User: The target is the bacterial Immunity protein 32.

Target sequence: MILTVELEKAEHPGVALCFDREGLDLLIAKLETLRNRPDHMHLMTPSWAGDALNEEKEGGERYEIVKSLRLVRVP

Starting nanobody, numbered sequentially along the chain: QLQLVESGGGLVQAGGSLRLSCTASGSVYLQGWFRQGPGKEREFVAYIDVAFGDTYYADSVKGRFTISRDNAKNTLYLQMNSLKSEDTAVYYCAALKSPVSTSAVWGKGTRVTVSS

Predicted structure:
Amino acid sequence: MILTVELEKAEHPGVALCFDREGLDLLIAKLETLRNRPDHMHLMTPSWAGDALNEEKEGGERYEIVKSLRLVRVP
Amino acid sequence: QLQLVESGGGLVQAGGSLRLSCTASGSVYLQGWFRQGPGKEREFVAYIDVAFGDTYYADSVKGRFTISRDNAKNTLYLQMNSLKSEDTAVYYCAALKSPVSTSAVWGKGTRVTVSS
Repeated sequence: MILTVELEKAEHPGVALCFDREGLDLLIAKLETLRNRPDHMHLMTPSWAGDALNEEKEGGERYEIVKSLRLVRVP
Repeated sequence: QLQLVESGGGLVQAGGSLRLSCTASGSVYLQGWFRQGPGKEREFVAYIDVAFGDTYYADSVKGRFTISRDNAKNTLYLQMNSLKSEDTAVYYCAALKSPVSTSAVWGKGTRVTVSS
């Protein structure tokens, strides 16, 4: 399963959300919990005891793993 | 450069309590506690989301430890109750500076020893 948040090291840095089919399904399931509970959640890497984000990057040398993703469902 | 300074470690009897503090020198996004016991890998203890106040705990400390933060003092706390010998460790404060942090900032640690 692949689900990562990655920061591009560039003058104008970009953020990539990378997933395979299984990572996509996990992300959808997490988003669905916010449909029924309007609030926020954190997806964390294992180094912060998370079980959703991977610690290994998909991008090359220009990318670094971001440790967290905050999802916010606004009212 | 963000700095984290821990205090409050010491020697305490099993069943006792201790409160750790960690003052940050600048803004933080997430702040938490990790620990490393003798001969063990560093492990997660608890963290708090600074903006939302949400708290998260390792299963081994749930119900015994309470993480909290005084935002005016930029200080993180760990109240440790019902201490056990397996809680003996160096406790490290850690922080993510921003939502896009790729690495944590670490304090130097404070030693907690729980005697039986």

Every structure and effect on binding here comes from computation, not experiment.

Does Tyr47Val in the binder strengthen or weaken the complex?

Advisor: It is predicted to do neither. At the start of CDR2, Tyr47 rests against target Met44 and Trp48. Valine keeps Trp48 but trades Met44 for target Ala49, while binder Leu30 and Tyr56 pick up contacts on this patch, which may compensate. The starting design remains the incumbent.

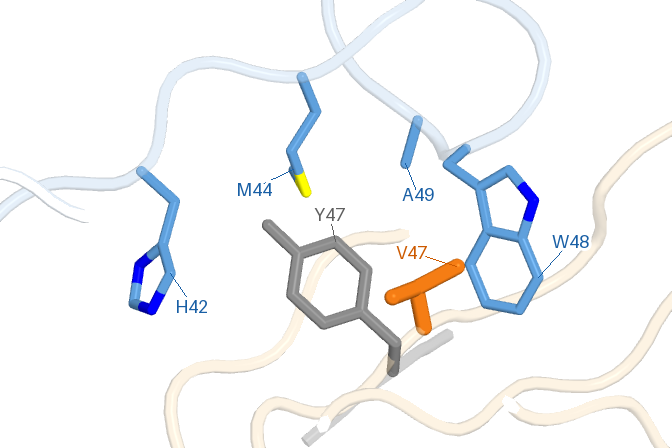
Tyr47Val, with the old side chain gray, the new one orange, and target His42, Met44, Trp48 and Ala49 blue. These views use one predicted model apiece and draw its polar contacts as dashes; only those that persist from model to model count as bonds in the text.

User: Is binding gained or reduced with Asp49Thr?

Advisor: Gained, by prediction. In CDR2, Asp49 hydrogen-bonds to target His42 and forms a salt bridge with target Arg70. Threonine gives up both but still touches His42. Meanwhile, binder Tyr29 gains a hydrogen bond to Arg70, and binder Leu30 and Tyr56 reach target Trp48 and Ala49, respectively. These gains may outweigh the losses. This mutant becomes the incumbent.

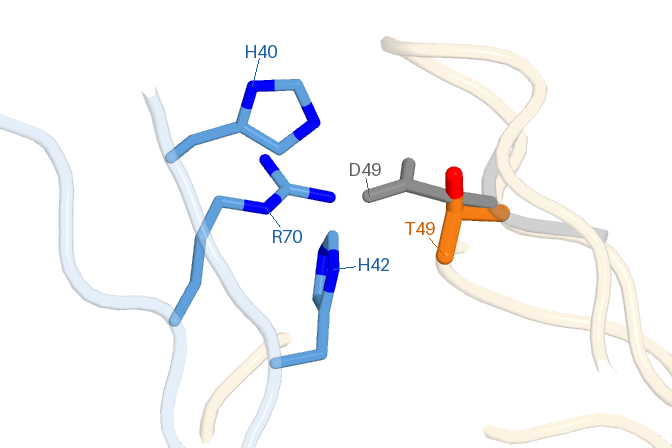
Asp49Thr beside target His40, His42 and Arg70.

User: Is it true that Ser101Tyr with Thr102Trp would leave binding unaffected?

Advisor: No, predicted binding drops sharply. In CDR3, Ser101 makes a backbone-to-backbone hydrogen bond with target Lys67, and Thr102 nestles among target Leu7, Glu64, Ile65 and Val66. The mutant cannot be placed reliably. The rings may be too bulky, though neither edit can be blamed alone.

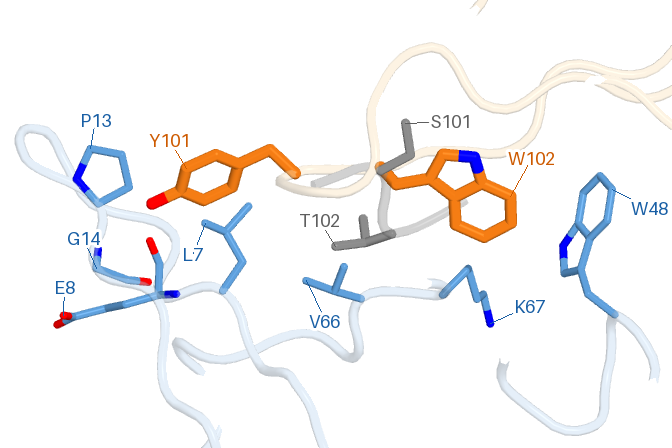
Ser101Tyr and Thr102Trp overlaid on the incumbent's pose, with target Leu7, Trp48, Val66 and Lys67.

User: Does Asp54Asn strengthen or weaken the complex?

Advisor: It weakens the modelled complex. Asparagine keeps this CDR2 position's hydrogen bond to target His40 but loses the packing against it, and binder Tyr29 switches its hydrogen bond from target Arg70 to His42. A negative charge may suit these histidines better.

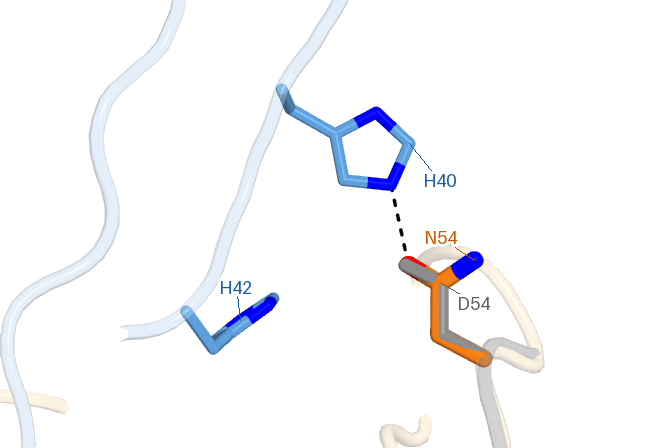
Asp54Asn beside target His40 and His42.

User: Is binding gained or reduced with Gly32Trp?

Advisor: Greatly reduced, in the prediction. Gly32, just after CDR1, only grazes target Trp48, and with tryptophan no dependable binding arrangement emerges. There is probably no room for so large a ring.

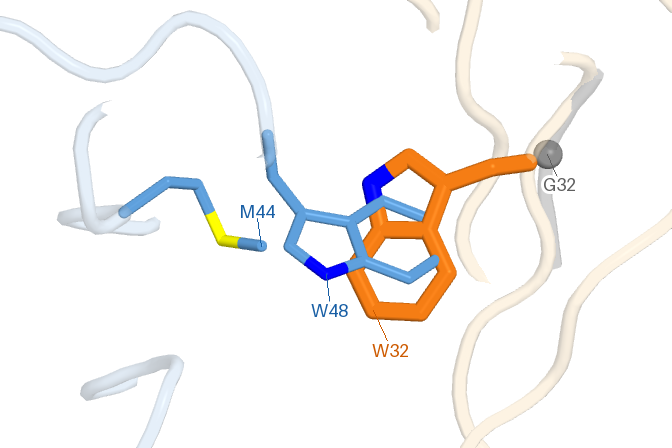
Gly32Trp overlaid on the incumbent's pose, with target Met44 and Trp48.

User: Would Gln31Met leave binding unaffected?

Advisor: No, binding is expected to drop. At the end of CDR1, glutamine and methionine alike make only marginal contact with target Trp48, so the contacts do not explain the loss.

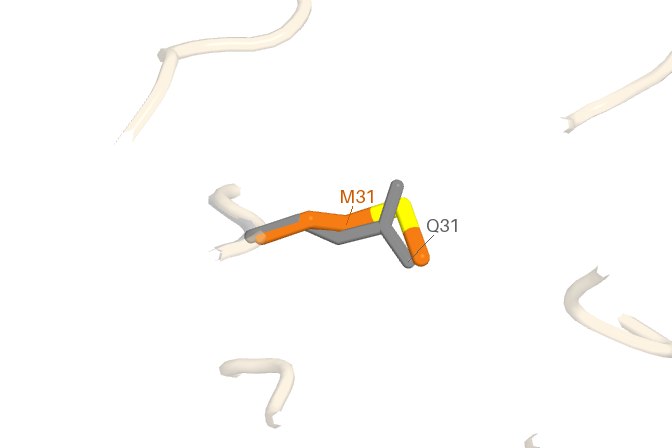
Gln31Met, with no target residue near enough to draw.

User: Does Thr102Asn strengthen or weaken the complex?

Advisor: It weakens the predicted complex severely. Threonine fits against target Leu7 and Glu64 through Val66, whereas the mutant's placement is uncertain. This largely nonpolar patch may prefer threonine's branched shape and methyl group to an amide.

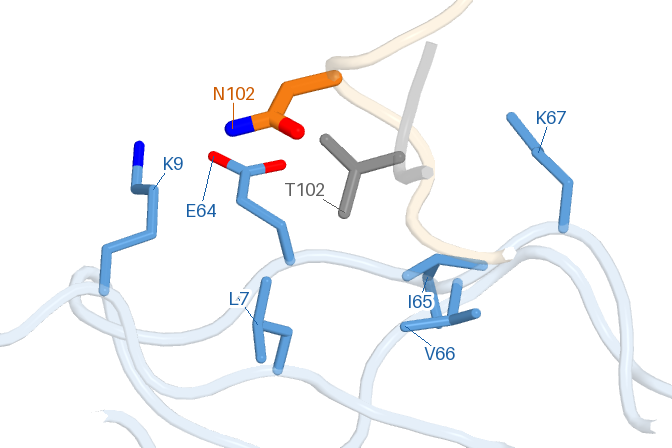
Thr102Asn overlaid on the incumbent's pose, with target Leu7, Glu64, Ile65 and Val66.

User: Is binding gained or reduced with Asp54Ile?

Advisor: Computed binding is much reduced. Isoleucine still leans on target His40, but its side chain cannot hydrogen-bond. A new hydrogen bond from binder Tyr29 to target His42 apparently fails to make up for that.

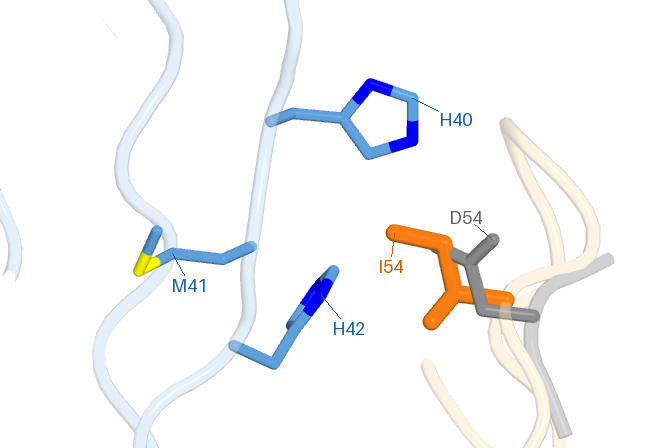
Asp54Ile beside target His40, Met41 and His42.

User: Is it true that Phe52Tyr with Ala104Asp would leave binding unaffected?

Advisor: No, predicted binding rises. In CDR2, either ring lies against target His40 and Arg70. In CDR3, alanine hardly reaches target Trp48, while aspartate packs against it, hydrogen-bonds to it and forms a salt bridge with target Lys67. Those additions could explain the gain, but neither edit is tested alone. Both join the incumbent.

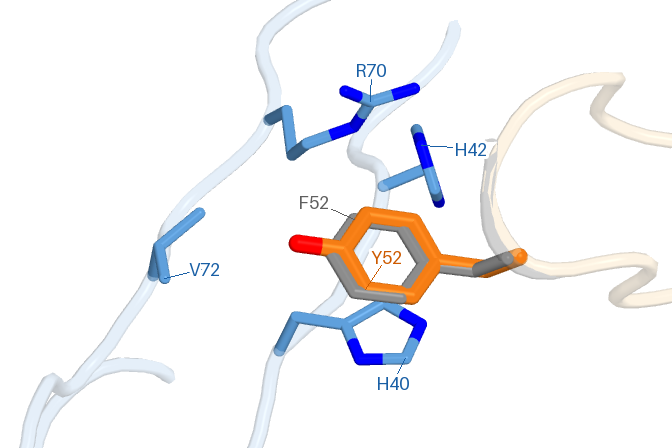
Phe52Tyr beside target His40, His42, Arg70 and Val72.

User: Does Asp54Gln strengthen or weaken the complex?

Advisor: It is predicted to weaken it. Glutamine keeps aspartate's contacts with target His40 and adds a hydrogen bond to target His42, but binder Tyr29 abandons target Arg70 for His42. Asparagine, isoleucine and glutamine all remove the charge and all fare worse, suggesting that the carboxylate matters.

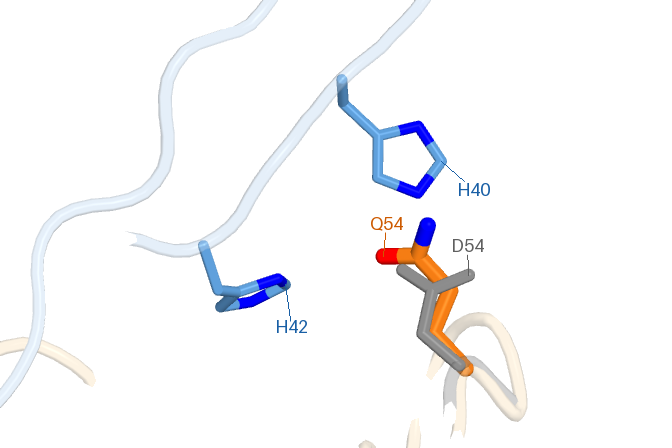
Asp54Gln beside target His40 and His42.

User: Is binding gained or reduced with Tyr47Thr?

Advisor: Sharply reduced, as modelled. Tyrosine covers target Met44 and Trp48, and the threonine mutant finds no convincing fit. Similarly sized valine is tolerated in the starting design, so lost hydrophobicity is a likelier cause than size alone, although the backgrounds differ.

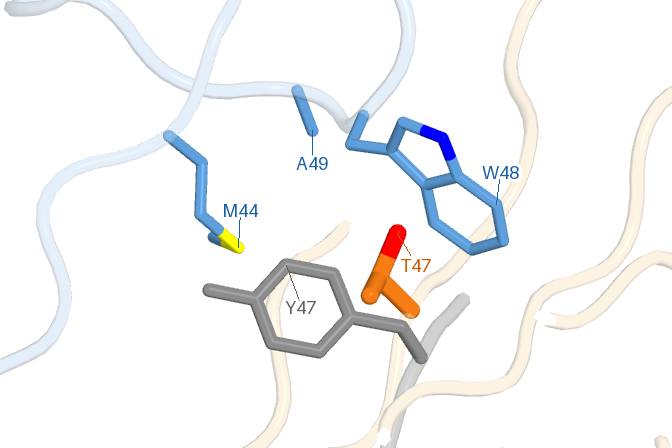
Tyr47Thr with target Met44, Trp48 and Ala49.

User: Would Ala94Met leave binding unaffected?

Advisor: No, expected binding falls steeply. Ala94, at the base of CDR3, touches target Trp48 directly. With methionine the complex cannot be modelled reliably, perhaps because the longer side chain takes space that Trp48 needs.

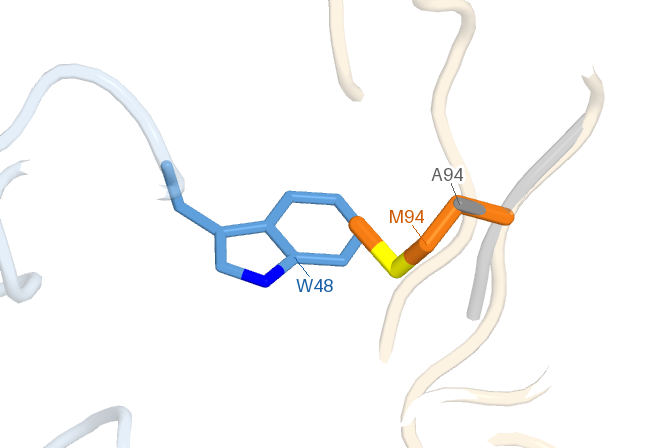
Ala94Met overlaid on the incumbent's pose, with target Trp48.

User: Do Tyr29Leu and Tyr52Trp together strengthen or weaken the complex?

Advisor: They weaken it greatly, by prediction. In CDR1, leucine loses Tyr29's hydrogen bond and packing with target Arg70 and merely brushes target Ser68. Trp52 retains target His40 and Arg70 and adds Val72, and binder Asp54 gains target His42. The backbone bond to target Lys67 moves from binder Ser101 to Pro99, and binder Thr102 loses target Leu7 and Glu64. The losses may dominate, but the two edits' effects cannot be separated.

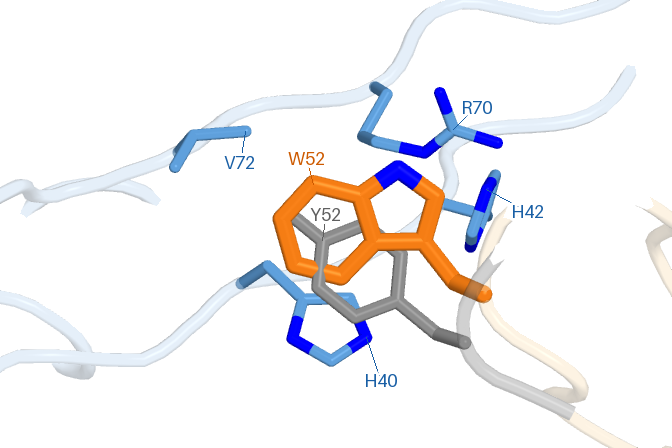
Tyr52Trp beside target His40, His42, Arg70 and Val72.

User: Is binding gained or reduced with Leu96Lys?

Advisor: Predicted binding is heavily reduced. Leu96 in CDR3 sits against target Trp48 and Lys67, and the mutant has no trustworthy placement. Lysine probably spoils nonpolar packing while bringing like charges together.

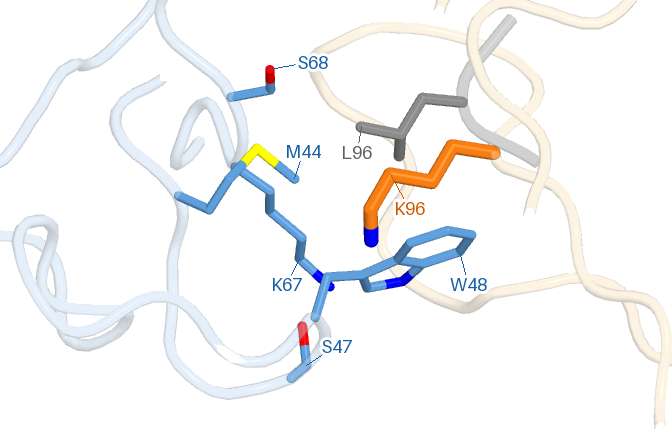
Leu96Lys with target Met44, Ser47, Trp48, Lys67 and Ser68.

User: Is it true that Asp104Arg would leave binding unaffected?

Advisor: No, computed binding plunges. Aspartate bonds to target Trp48 and Lys67, whereas arginine leaves the binding mode unresolved. Its bulk and likely repulsion from Lys67 are plausible causes.

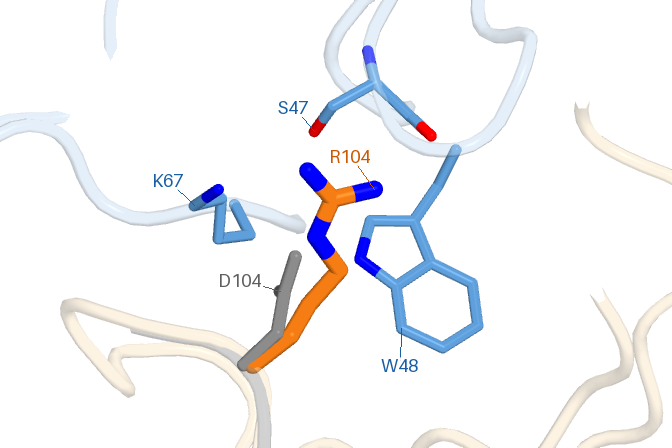
Asp104Arg overlaid on the incumbent's pose, with target Ser47, Trp48 and Lys67.

User: Does Leu30Ile strengthen or weaken the complex?

Advisor: It strengthens the predicted complex. Both side chains reach from CDR1 to target Met44 and Trp48, so the contacts alone do not explain the gain; isoleucine's branching may simply fit better. This mutant becomes the incumbent.

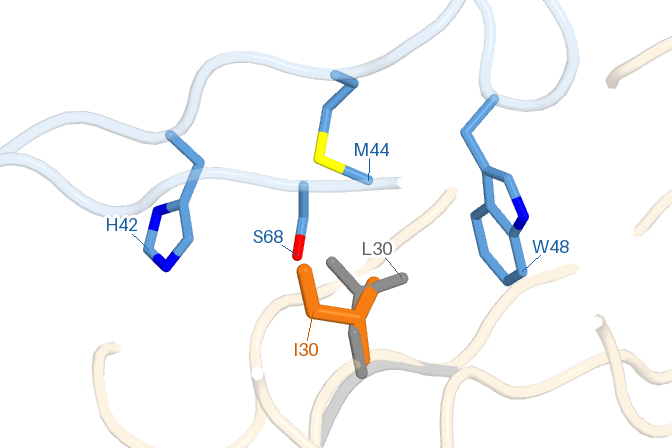
Leu30Ile beside target His42, Met44, Trp48 and Ser68.

User: Which design is best overall?

Advisor: The one carrying Leu30Ile, Asp49Thr, Phe52Tyr and Ala104Asp. Its interface is modelled with confidence, and its predicted binding is far better than the starting design's.

Final sequence: QLQLVESGGGLVQAGGSLRLSCTASGSVYIQGWFRQGPGKEREFVAYITVAYGDTYYADSVKGRFTISRDNAKNTLYLQMNSLKSEDTAVYYCAALKSPVSTSDVWGKGTRVTVSS

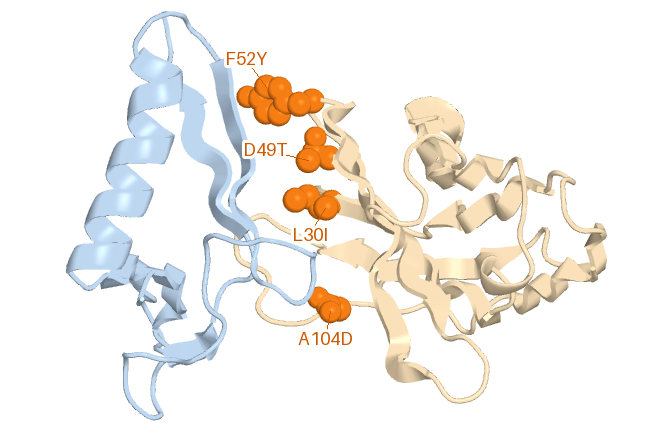
The whole final complex, with the target pale blue, the binder pale orange and the changed side chains as orange spheres.

User: What does this target want from a binder?

Advisor: The predictions favor a hydrophobic cradle for target Trp48, built from binder Ile30, Phe34, Tyr47, Ala94 and Leu96, with Ile30 and Tyr47 also covering target Met44. Small residues at binder positions 32 and 94 appear to leave the necessary room, and an acidic Asp104 complements target Trp48 and Lys67.

Along target His40, His42 and Arg70, they favor a hydrogen-bonding tyrosine at binder position 29, threonine over aspartate at 49, an aromatic ring such as tyrosine at 52, and aspartate at 54. In CDR3, Ser101 supplies a backbone bond to target Lys67, and compact Thr102 suits the patch around target Leu7 and Val66.

They disfavor bulk at binder positions 32 and 94, large rings at 101 and 102 together, positive charge at 96 or 104, threonine at 47, asparagine at 102, neutral replacements for Asp54, and Leu29 paired with Trp52.